Substitutions in an antibody Fv against a Bacteroidales DNA alkylation repair enzyme

The target is a DNA alkylation repair enzyme from a Bacteroidales bacterium: MTNWAVCDTFCNHTMGAFLKSYPDYISRLYDWCSSPNKWIRRASAVSLIVPAREGLFLEESFKIAGLLLEDKEDLVQKGYGWLLKVSSHSHQEEVFNFVMERRGKMPRTALRYAIEKMPRELRSKAMEKIQ

The starting Fv, numbered sequentially along each chain, is: VH: DVQLQESGPGLVKPSQSLSLTCTVTGYSKTSSRNGNWIRQFPGNKLEWMGYIQANGLTRYNPSLKSRISITRDTSKNQFFLQLNSVTTEDTATYYCAISYFRQSYWGQGTLVTVSA VL: DIVLTQSPTIMSVSPGEKVTLTCSASSSIKTDFIYWYQQKPGSSPKVWIYSASKLASGVPARFSGSGSGTSYSLTISSMEAEDAASYFCLQVQTITKTFGGGTKLELK

This is the structural model for those sequences.
């Protein structure tokens, strides 16, 4: 995978459908989280977005986000932030609590993505300054 | 607080089916989380049996093959275990559990004895 | 499936002694996905250590966790009576979650 558009198209459509049918392969995404290739690290999160829209694999999505939590690359931060945002449609409380526990180390880019669709009161709590 | 409770028969005859209910109570929306079944054999060994996800997708321990079925009723915050064709080797304490963050909420367990 | 082996099965320890419980894995596990559970008689297991080294809420500071790859440990710096329990390691890296066989820790 060599660019954003190719990664997102493949991961969003083909990989998501594959992982729903063959969920034992999700553990391979954990190895992708440590790849030297930033597009592969992003792909580890984006590959779960389609099933996450259906409320599936929340535990595995949190494992991916946790492994990528302190990634320095903007496109990786946006990738797992996007996964968390999608997961929050079915699992708002769980995603909010995931964020609140980790917001001291979570990049602001990923944080803003993850909470984007939450009610104003939850977004305000998540964005509060950390002492 | 989230609480889980297992219910069902404590005695099952060999070749019959074991059926248990996990009832979840509390203010959190725990029905949106994975519902797990775990059993503990005499001698303390623990075995993860399988789970059911919010939309009904299931995954089972391969050791149980097609004998196991996990289902849910989201309107009652319940999920269910059925284990078919039981033998005395299925005698165990059965726990239901859900994960919430870095915590797992477990029921207190119910002993099921498989005996003629 | 990843097999977790704990030894010894039973350990008797005097108050104040250092305790080290071990968990060996059949293949490498990321530290994020190793948990330790404590279980007292008549009770269900409770998360004691998560992500190999992080203490669950309410766990005394005398407990610690360490390890990587295929070798993990739980340590109690000074044994207390309330620490007598069974301890289980758990891996959650694979869909099929697997527990170690447990170590029963007894007070002499």
């Amino acid at each position: 995978m060599t660019n954003w558009a190719v990664c997102d198209t493949f991961c969003n459509h083909t990989m998501g459908a594959f992982l729903k049918s063959y969920p034992d392969y999700i553990s391979r995404l954990y190895d992708w989280c440590s790849s030297p290739n930033k597009w592969i690290r992003r792909a580890s999160a984006v590959s779960l977005i389609v099933p996450a829209r259906e409320g599936l694999f929340l535990e595995e999505s949190f494992k991916i986000a946790g492994l990528l939590l302190e990634d320095k690359e903007d496109l990786v931060q946006k990738g797992y932030g996007w996964l968390l945002k999608v997961s929050s449609h079915s699992h708002q409380e769980e995603v909010f609590n995931f964020v609140m526990e980790r917001r001291g180390k979570m990049p602001r880019t990923a944080l803003r993505y993850a909470i984007e669709k939450m009610p104003r009161e939850l977004r305000s709590k998540a964005m509060e300054k950390i002492q | 607080d989230v609480q889980l409770q297992e219910s069902g028969p404590g005695l099952v005859k060999p070749s019959q089916s074991l059926s248990l209910t996990c009832t979840v109570t509390g203010y959190s929306k725990t029905s949106s989380r994975n519902g797990n079944w775990i059993r503990q054999f005499p001698g303390n060994k623990l075995e993860w049996m399988g789970y059911i996800q919010a939309n009904g997708l299931t995954r089972y321990n391969p050791s149980l093959k097609s004998r196991i079925s996990i289902t849910r009723d989201t309107s009652k915050n319940q999920f269910f275990l059925q284990l078919n064709s039981v033998t005395t080797e299925d005698t165990a304490t059965y726990y239901c559990a859900i994960s919430y963050f870095r915590q797992s909420y477990w029921g207190q367990g119910t002993l099921v004895t498989v005996s003629a | 499936d990843i097999v977790l082996t704990q030894s010894p099965t039973i350990m008797s320890v005097s108050p104040g002694e250092k305790v080290t419980l071990t968990c060996s894995a059949s293949s490498s596990i990321k530290t994020d996905f190793i948990y330790w559970y404590q279980q007292k008689p008549g009770s269900s297991p409770k998360v004691w250590i998560y992500s190999a080294s992080k203490l669950a809420s309410g766990v005394p500071a005398r407990f610690s966790g360490s390890g990587s790859g295929t070798s993990y440990s739980l340590t109690i710096s000074s044994m207390e009576a309330e620490d007598a329990a069974s301890y289980f390691c758990l891996q959650v890296q694979t869909i099929t979650k697997t527990f170690g066989g447990g170590t029963k820790l007894e007070l002499k």

All structures, and all calls on whether binding rises, falls or holds, are computed rather than measured.

The first mutant is heavy R33K + F101L. Heavy R33 forms salt bridges with target E93 and E94, and heavy F101 rests against target N97 and F98. With both substitutions, the complex is predicted to be more stable, so this becomes the parent on which further mutants are built. The lysine keeps the E94 bridge, while the leucine retains the ring's partners and adds target F62. Leucine may fit this aromatic patch better, though the two effects cannot be separated.

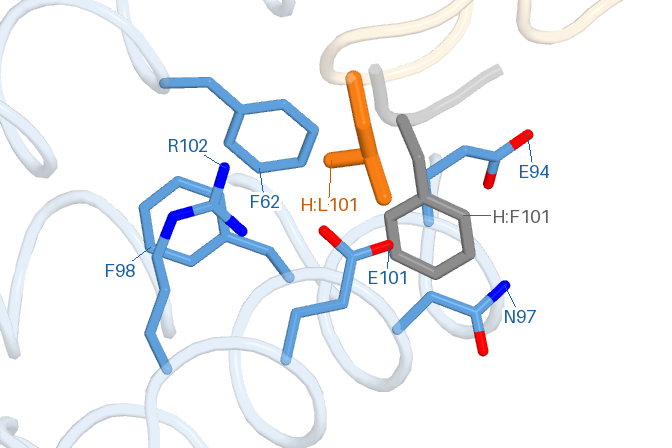
Heavy F101L, with the old side chain gray, the new one orange, and target residues including F62, N97 and F98 blue. Each close-up shows one of several predicted models, with close polar atoms joined by dashes; the text goes by what most predictions agree on, which may be fewer bonds.

Heavy L57A + L101F changes the leucine lying on target L56 and F57 and the one on target F62, N97 and F98. In the model, the pair appears to compromise binding, and the parent stays. Alanine makes no lasting contact, and the phenylalanine trades target N97 for E101 and R102. Lost hydrophobic contact at heavy 57 is a plausible cost, and the ring may add to it.

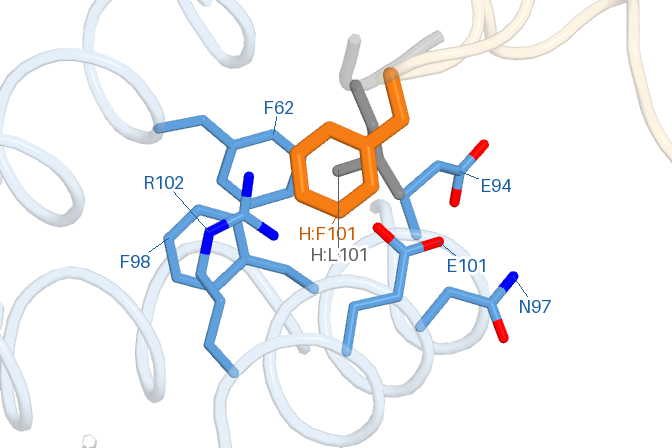
Heavy L101F beside target F62, F98, E101 and R102.

In heavy Y100N + light F33L, the original tyrosine touches target E94 and hydrogen-bonds to N97, while the phenylalanine sits against target Y30, K63 and L67. With these in place, predicted binding is far weaker than the parent's. The Fv cannot be placed reliably, so there are no new contacts to read. Shrinking two aromatic side chains at once may remove too much packing surface.

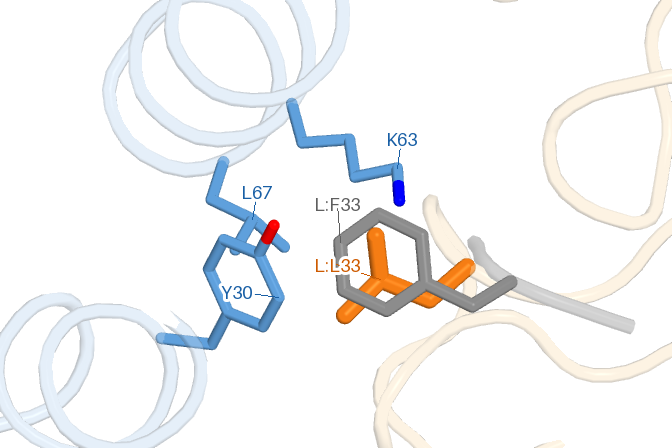
Light F33L with target Y30, K63 and L67.

Light F33L + V92S pairs the same ring replacement with a change to a valine that lies against target K63 and shares a backbone hydrogen bond with it. The computed effect on binding is strongly unfavorable, again without a trustworthy structure. Light F33L is common to both losses, suggesting that the ring matters, although it is never tested alone.

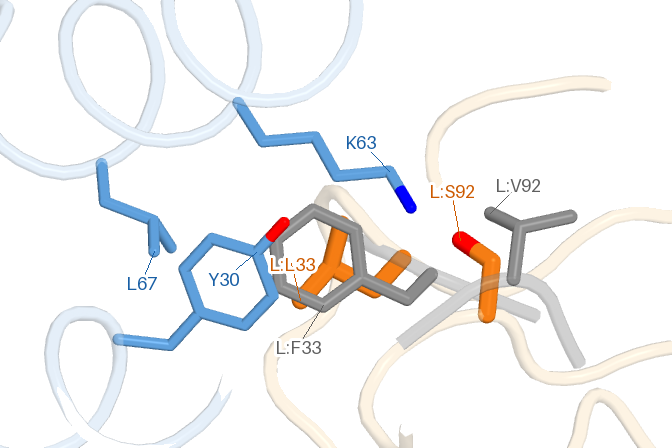
Light F33L + V92S near target Y30, K63 and L67.

Next is heavy R102E + light D32L. Heavy R102 sits near the like charge of target R102, and light D32 touches target L67. Predicted recognition is essentially unchanged, and the parent is retained. The glutamate bridges to target R102 but neighbors the acidic E101, while the leucine covers target G66 and L67. Exchanging one repulsion for another, and losing heavy Y100's hydrogen bond to target N97, may offset the gains.

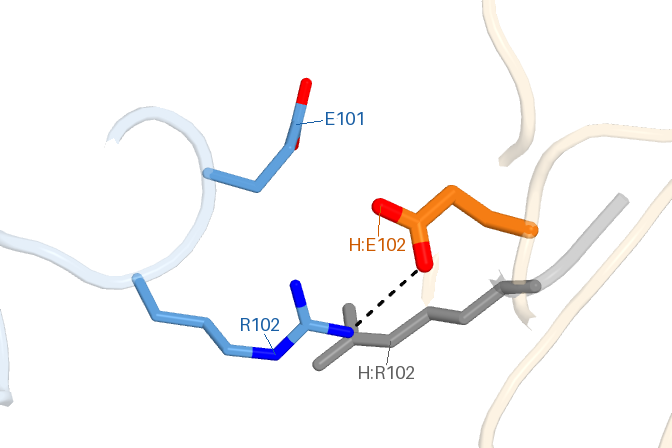
Heavy R102E beside target E101 and R102.

Heavy N34V + L101F replaces an asparagine hydrogen-bonded to target E59, along with the leucine on the target's F62 and F98 patch. If the Fv takes both, the complex is expected to be less stable. Valine's side chain cannot hydrogen-bond and finds no steady partner, while the ring meets target F62, F98 and R102. The missing polar contact probably contributes, as may the loss of the salt bridge from light K30 to target D31.

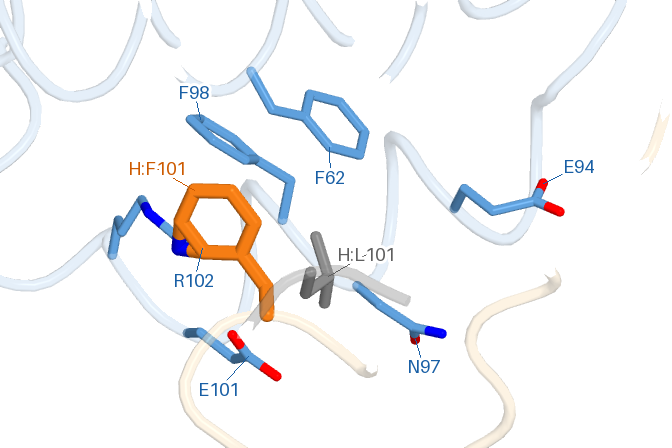
Heavy L101F among target F62, N97, F98 and R102.

Heavy S32D + light D32S alters a serine that hydrogen-bonds with target H91 and E94, and the aspartate beside target L67. The calculation suggests that binding suffers. The new heavy aspartate loses those bonds and puts a negative charge near target E94, while the light serine only grazes L67. Turning a hydrogen bond into a repulsion seems the likelier cause.

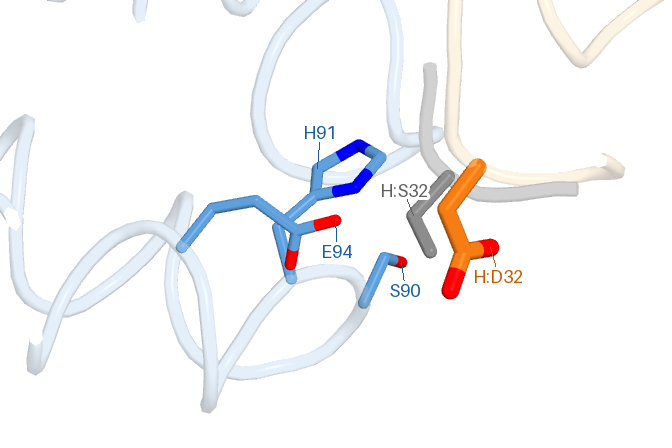
Heavy S32D with target S90, H91 and E94.

Heavy L101F + R102Y changes adjacent CDR-H3 residues, the leucine on target F62, N97 and F98 and the arginine near target R102. Modelled binding is weaker than for the parent. The tyrosine packs against and hydrogen-bonds to target E101, which looks helpful, so the contacts do not readily explain the drop. Still, each mutant restoring heavy F101 lacks that position's contact with target N97 and fares worse, hinting that leucine suits it better.

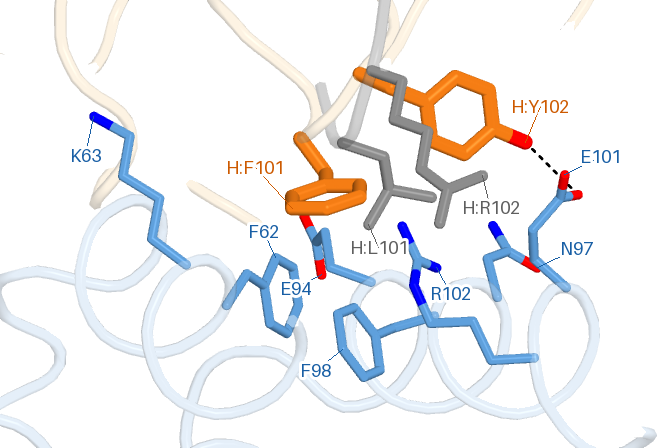
Heavy L101F + R102Y near target F62, F98, E101 and R102.

In heavy S32G + Q53F, the serine is the partner of target H91 and E94, and the glutamine lies on target L56 and F57, hydrogen-bonding to the F57 backbone. The predicted effect is strongly unfavorable, and no dependable binding mode emerges. Neither replacement has a polar side chain, so the Fv may lose anchors in two loops together.

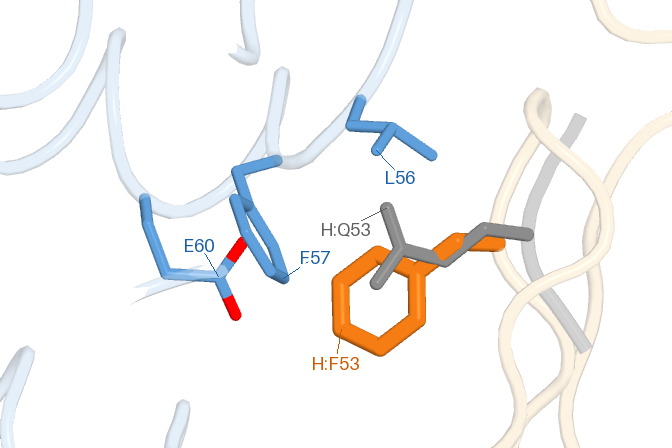
Heavy Q53F, laid onto the parent's pose, with target L56, F57 and E60.

Heavy S28T + S32R + N34G + S99Y spans two loops. Heavy S28 has no steady contact, S32 engages target H91 and E94, N34 bonds to target E59, and S99 just brushes that glutamate. Recognition by this mutant is predicted to be far poorer. The arginine only skims target S90 and H91, the tyrosine hardly reaches E59, and threonine and glycine hold nothing. Losing the CDR-H1 hydrogen bonds is a likely reason, and heavy Q53 also lets go of the target F57 backbone.

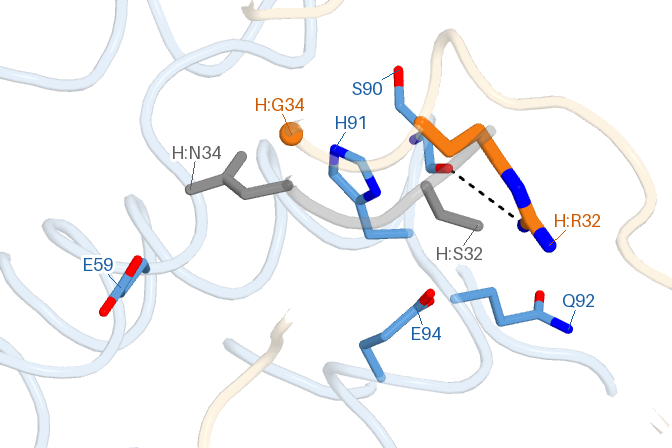
Heavy S32R + N34G near target E59, S90, H91 and E94.

Now take heavy Y51H + L101K with light D32F + F33M. Heavy Y51 grazes target E60, heavy L101 occupies the aromatic patch, and both light residues touch target L67, with F33 also on Y30 and K63. The interface is expected to become much weaker. The modelled placement is too uncertain to interpret, but a charge in a hydrophobic patch and removal of the light F33 ring are both suspects.

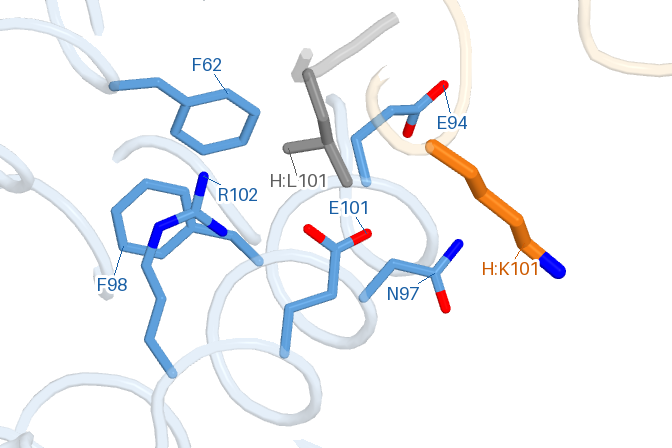
Heavy L101K, laid onto the parent's pose, with target F62, N97 and F98.

Heavy S28A + L101I changes a serine with no regular partner and the leucine on target F62, N97 and F98. Given these substitutions, the predicted complex is far less stable. Alanine likewise touches nothing consistently, and isoleucine keeps only target F62. Isoleucine branches closer to the backbone, so the likely lesson is that shape matters here as well as hydrophobicity, though an indirect effect of heavy S28A remains possible.

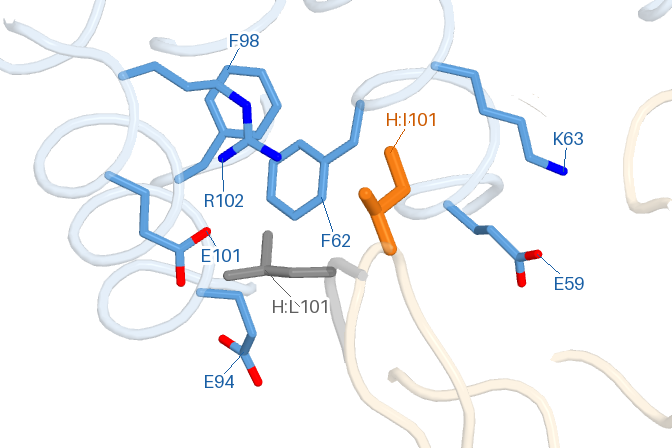
Heavy L101I with target E59, F62, K63 and F98.

In heavy N55F + light V92Y, the asparagine starts against target L56 and the valine against target K63. By the prediction, binding appears to be impaired. The tyrosine preserves the valine's contacts, but the phenylalanine moves to target G55 and S90, and heavy Q53 leaves target F57 for E60. The bulky ring may be displacing CDR-H2.

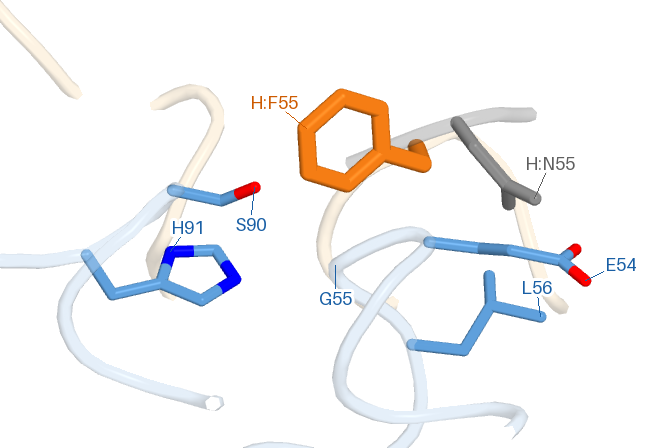
Heavy N55F near target G55, L56 and S90.

Heavy Q53K + light I95K replaces the glutamine on target L56 and F57 and an isoleucine against target P23 and E60. With both lysines present, computed binding is far weaker than the parent's. No reliable pose results. Although the acidic target E60 is nearby, the cost of partly burying two charges may outweigh any attraction.

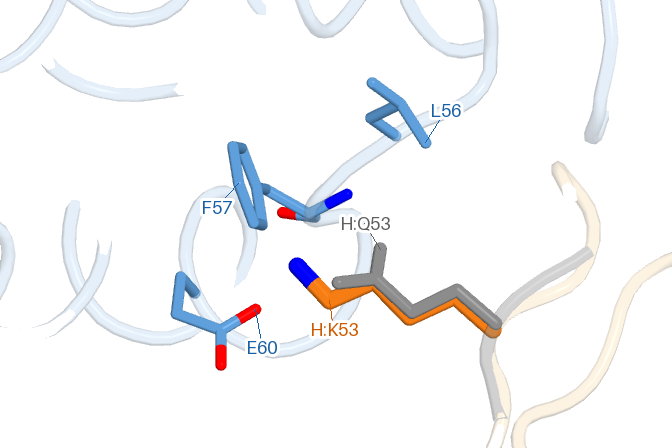
Heavy Q53K, laid onto the parent's pose, beside target L56, F57 and E60.

Heavy Q53E + R102E with light D32L + I95L revisits the glutamine on target L56 and F57, the arginine near target R102, the aspartate on target L67 and the isoleucine on target P23 and E60. The computed effect is favorable, making this the new parent. Heavy E53 keeps the bond to the target F57 backbone despite nearby E60, and light L95 shifts to target D24. Heavy E102 again bridges to target R102, and light L32 covers target G66 and L67. That pair is neutral by itself, so the gain probably needs one or both of the other substitutions, perhaps acting through a new salt bridge between heavy R59 and target E60.

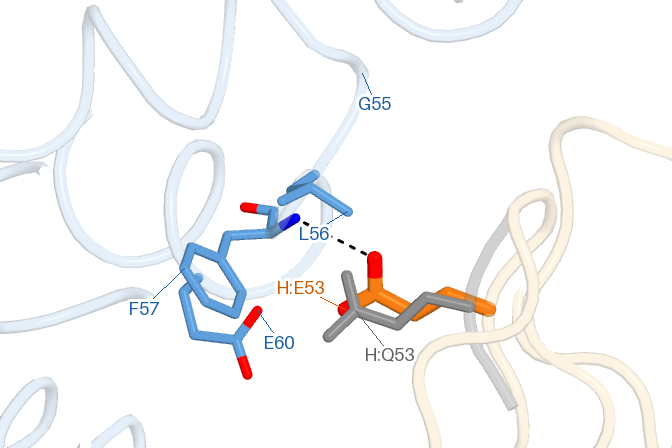
Heavy Q53E with target G55, L56, F57 and E60.

Heavy E53Q + Y100L reverts the glutamate bonded to the target F57 backbone and replaces the tyrosine on target E94 and N97. Under these substitutions the interface is predicted to strengthen, and both carry forward. The glutamine hydrogen-bonds to target E60, where the glutamate faced a like charge. The leucine nestles among target L58, E59, F62 and E94, and neighboring heavy L101 gains a backbone hydrogen bond with target E59. Relieved repulsion and closer CDR-H3 packing could both contribute.

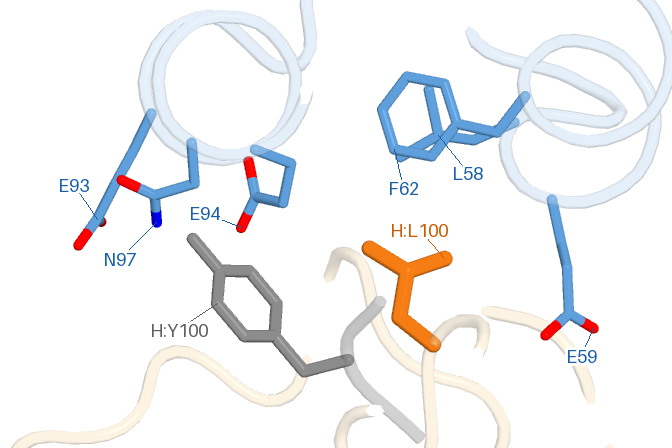
Heavy Y100L among target L58, E59, F62, E94 and N97.

In heavy R59I + light V92D, the arginine by now only brushes target P23 and D24, and the valine has just its backbone hydrogen bond with target K63. Predicted recognition improves, and this mutant becomes the parent. The isoleucine rests on target P23, and the aspartate forms a salt bridge with target K63 despite nearby E59. That lysine also gains packing from light L32 and a hydrogen bond from light Y35. Together these plausibly outweigh the loss of heavy E102's salt bridge.

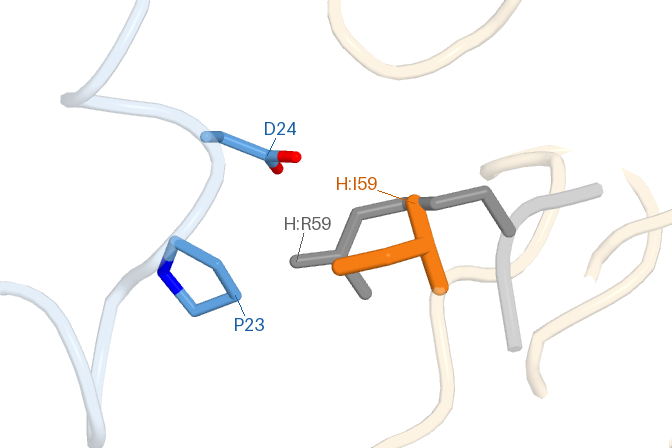
Heavy R59I beside target P23 and D24.

The best design overall, predicted to bind far better than the start, carries heavy R33K + R59I + Y100L + F101L + R102E and light D32L + V92D + I95L: VH: DVQLQESGPGLVKPSQSLSLTCTVTGYSKTSSKNGNWIRQFPGNKLEWMGYIQANGLTIYNPSLKSRISITRDTSKNQFFLQLNSVTTEDTATYYCAISLLEQSYWGQGTLVTVSA VL: DIVLTQSPTIMSVSPGEKVTLTCSASSSIKTLFIYWYQQKPGSSPKVWIYSASKLASGVPARFSGSGSGTSYSLTISSMEAEDAASYFCLQDQTLTKTFGGGTKLELK

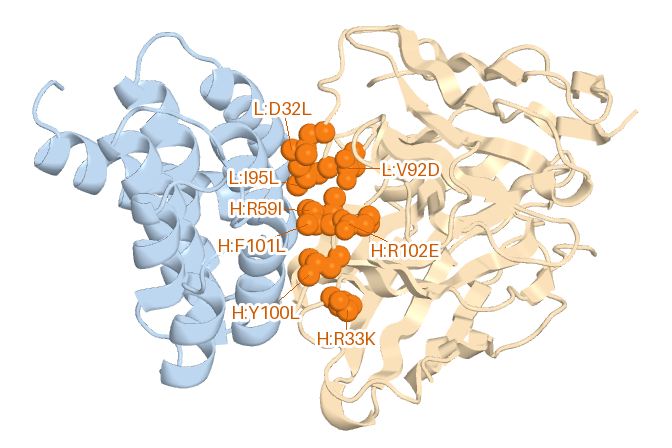
The whole final complex, with the target pale blue, the Fv pale orange and side chains that differ from the start as orange spheres.

For this target, the predictions favor well-fitted hydrophobic side chains: leucines at heavy 100 and 101 against target L58, F62 and F98, and leucine at heavy 57 on target L56 and F57. They also favor light L32 and F33 over target Y30, K63 and L67, and aliphatic residues at heavy 59 and light 95 by target P23.

Around that packing, the preferred partners are mostly neutral hydrogen-bonders: heavy S32 for target H91 and E94, heavy N34 for target E59, heavy Q53 for target F57 and E60, and heavy N55 for the target E54 backbone. An acid at light 92 suits target K63, whereas the case for one at heavy 102 is weak.

The predictions disfavor phenylalanine, isoleucine or lysine at heavy 101, removal of the light F33 ring, replacement of heavy S32 or N34, phenylalanine at heavy 53 or 55, and lysines at heavy 53 and light 95. Every mutant combines substitutions, so each single-position preference remains an inference.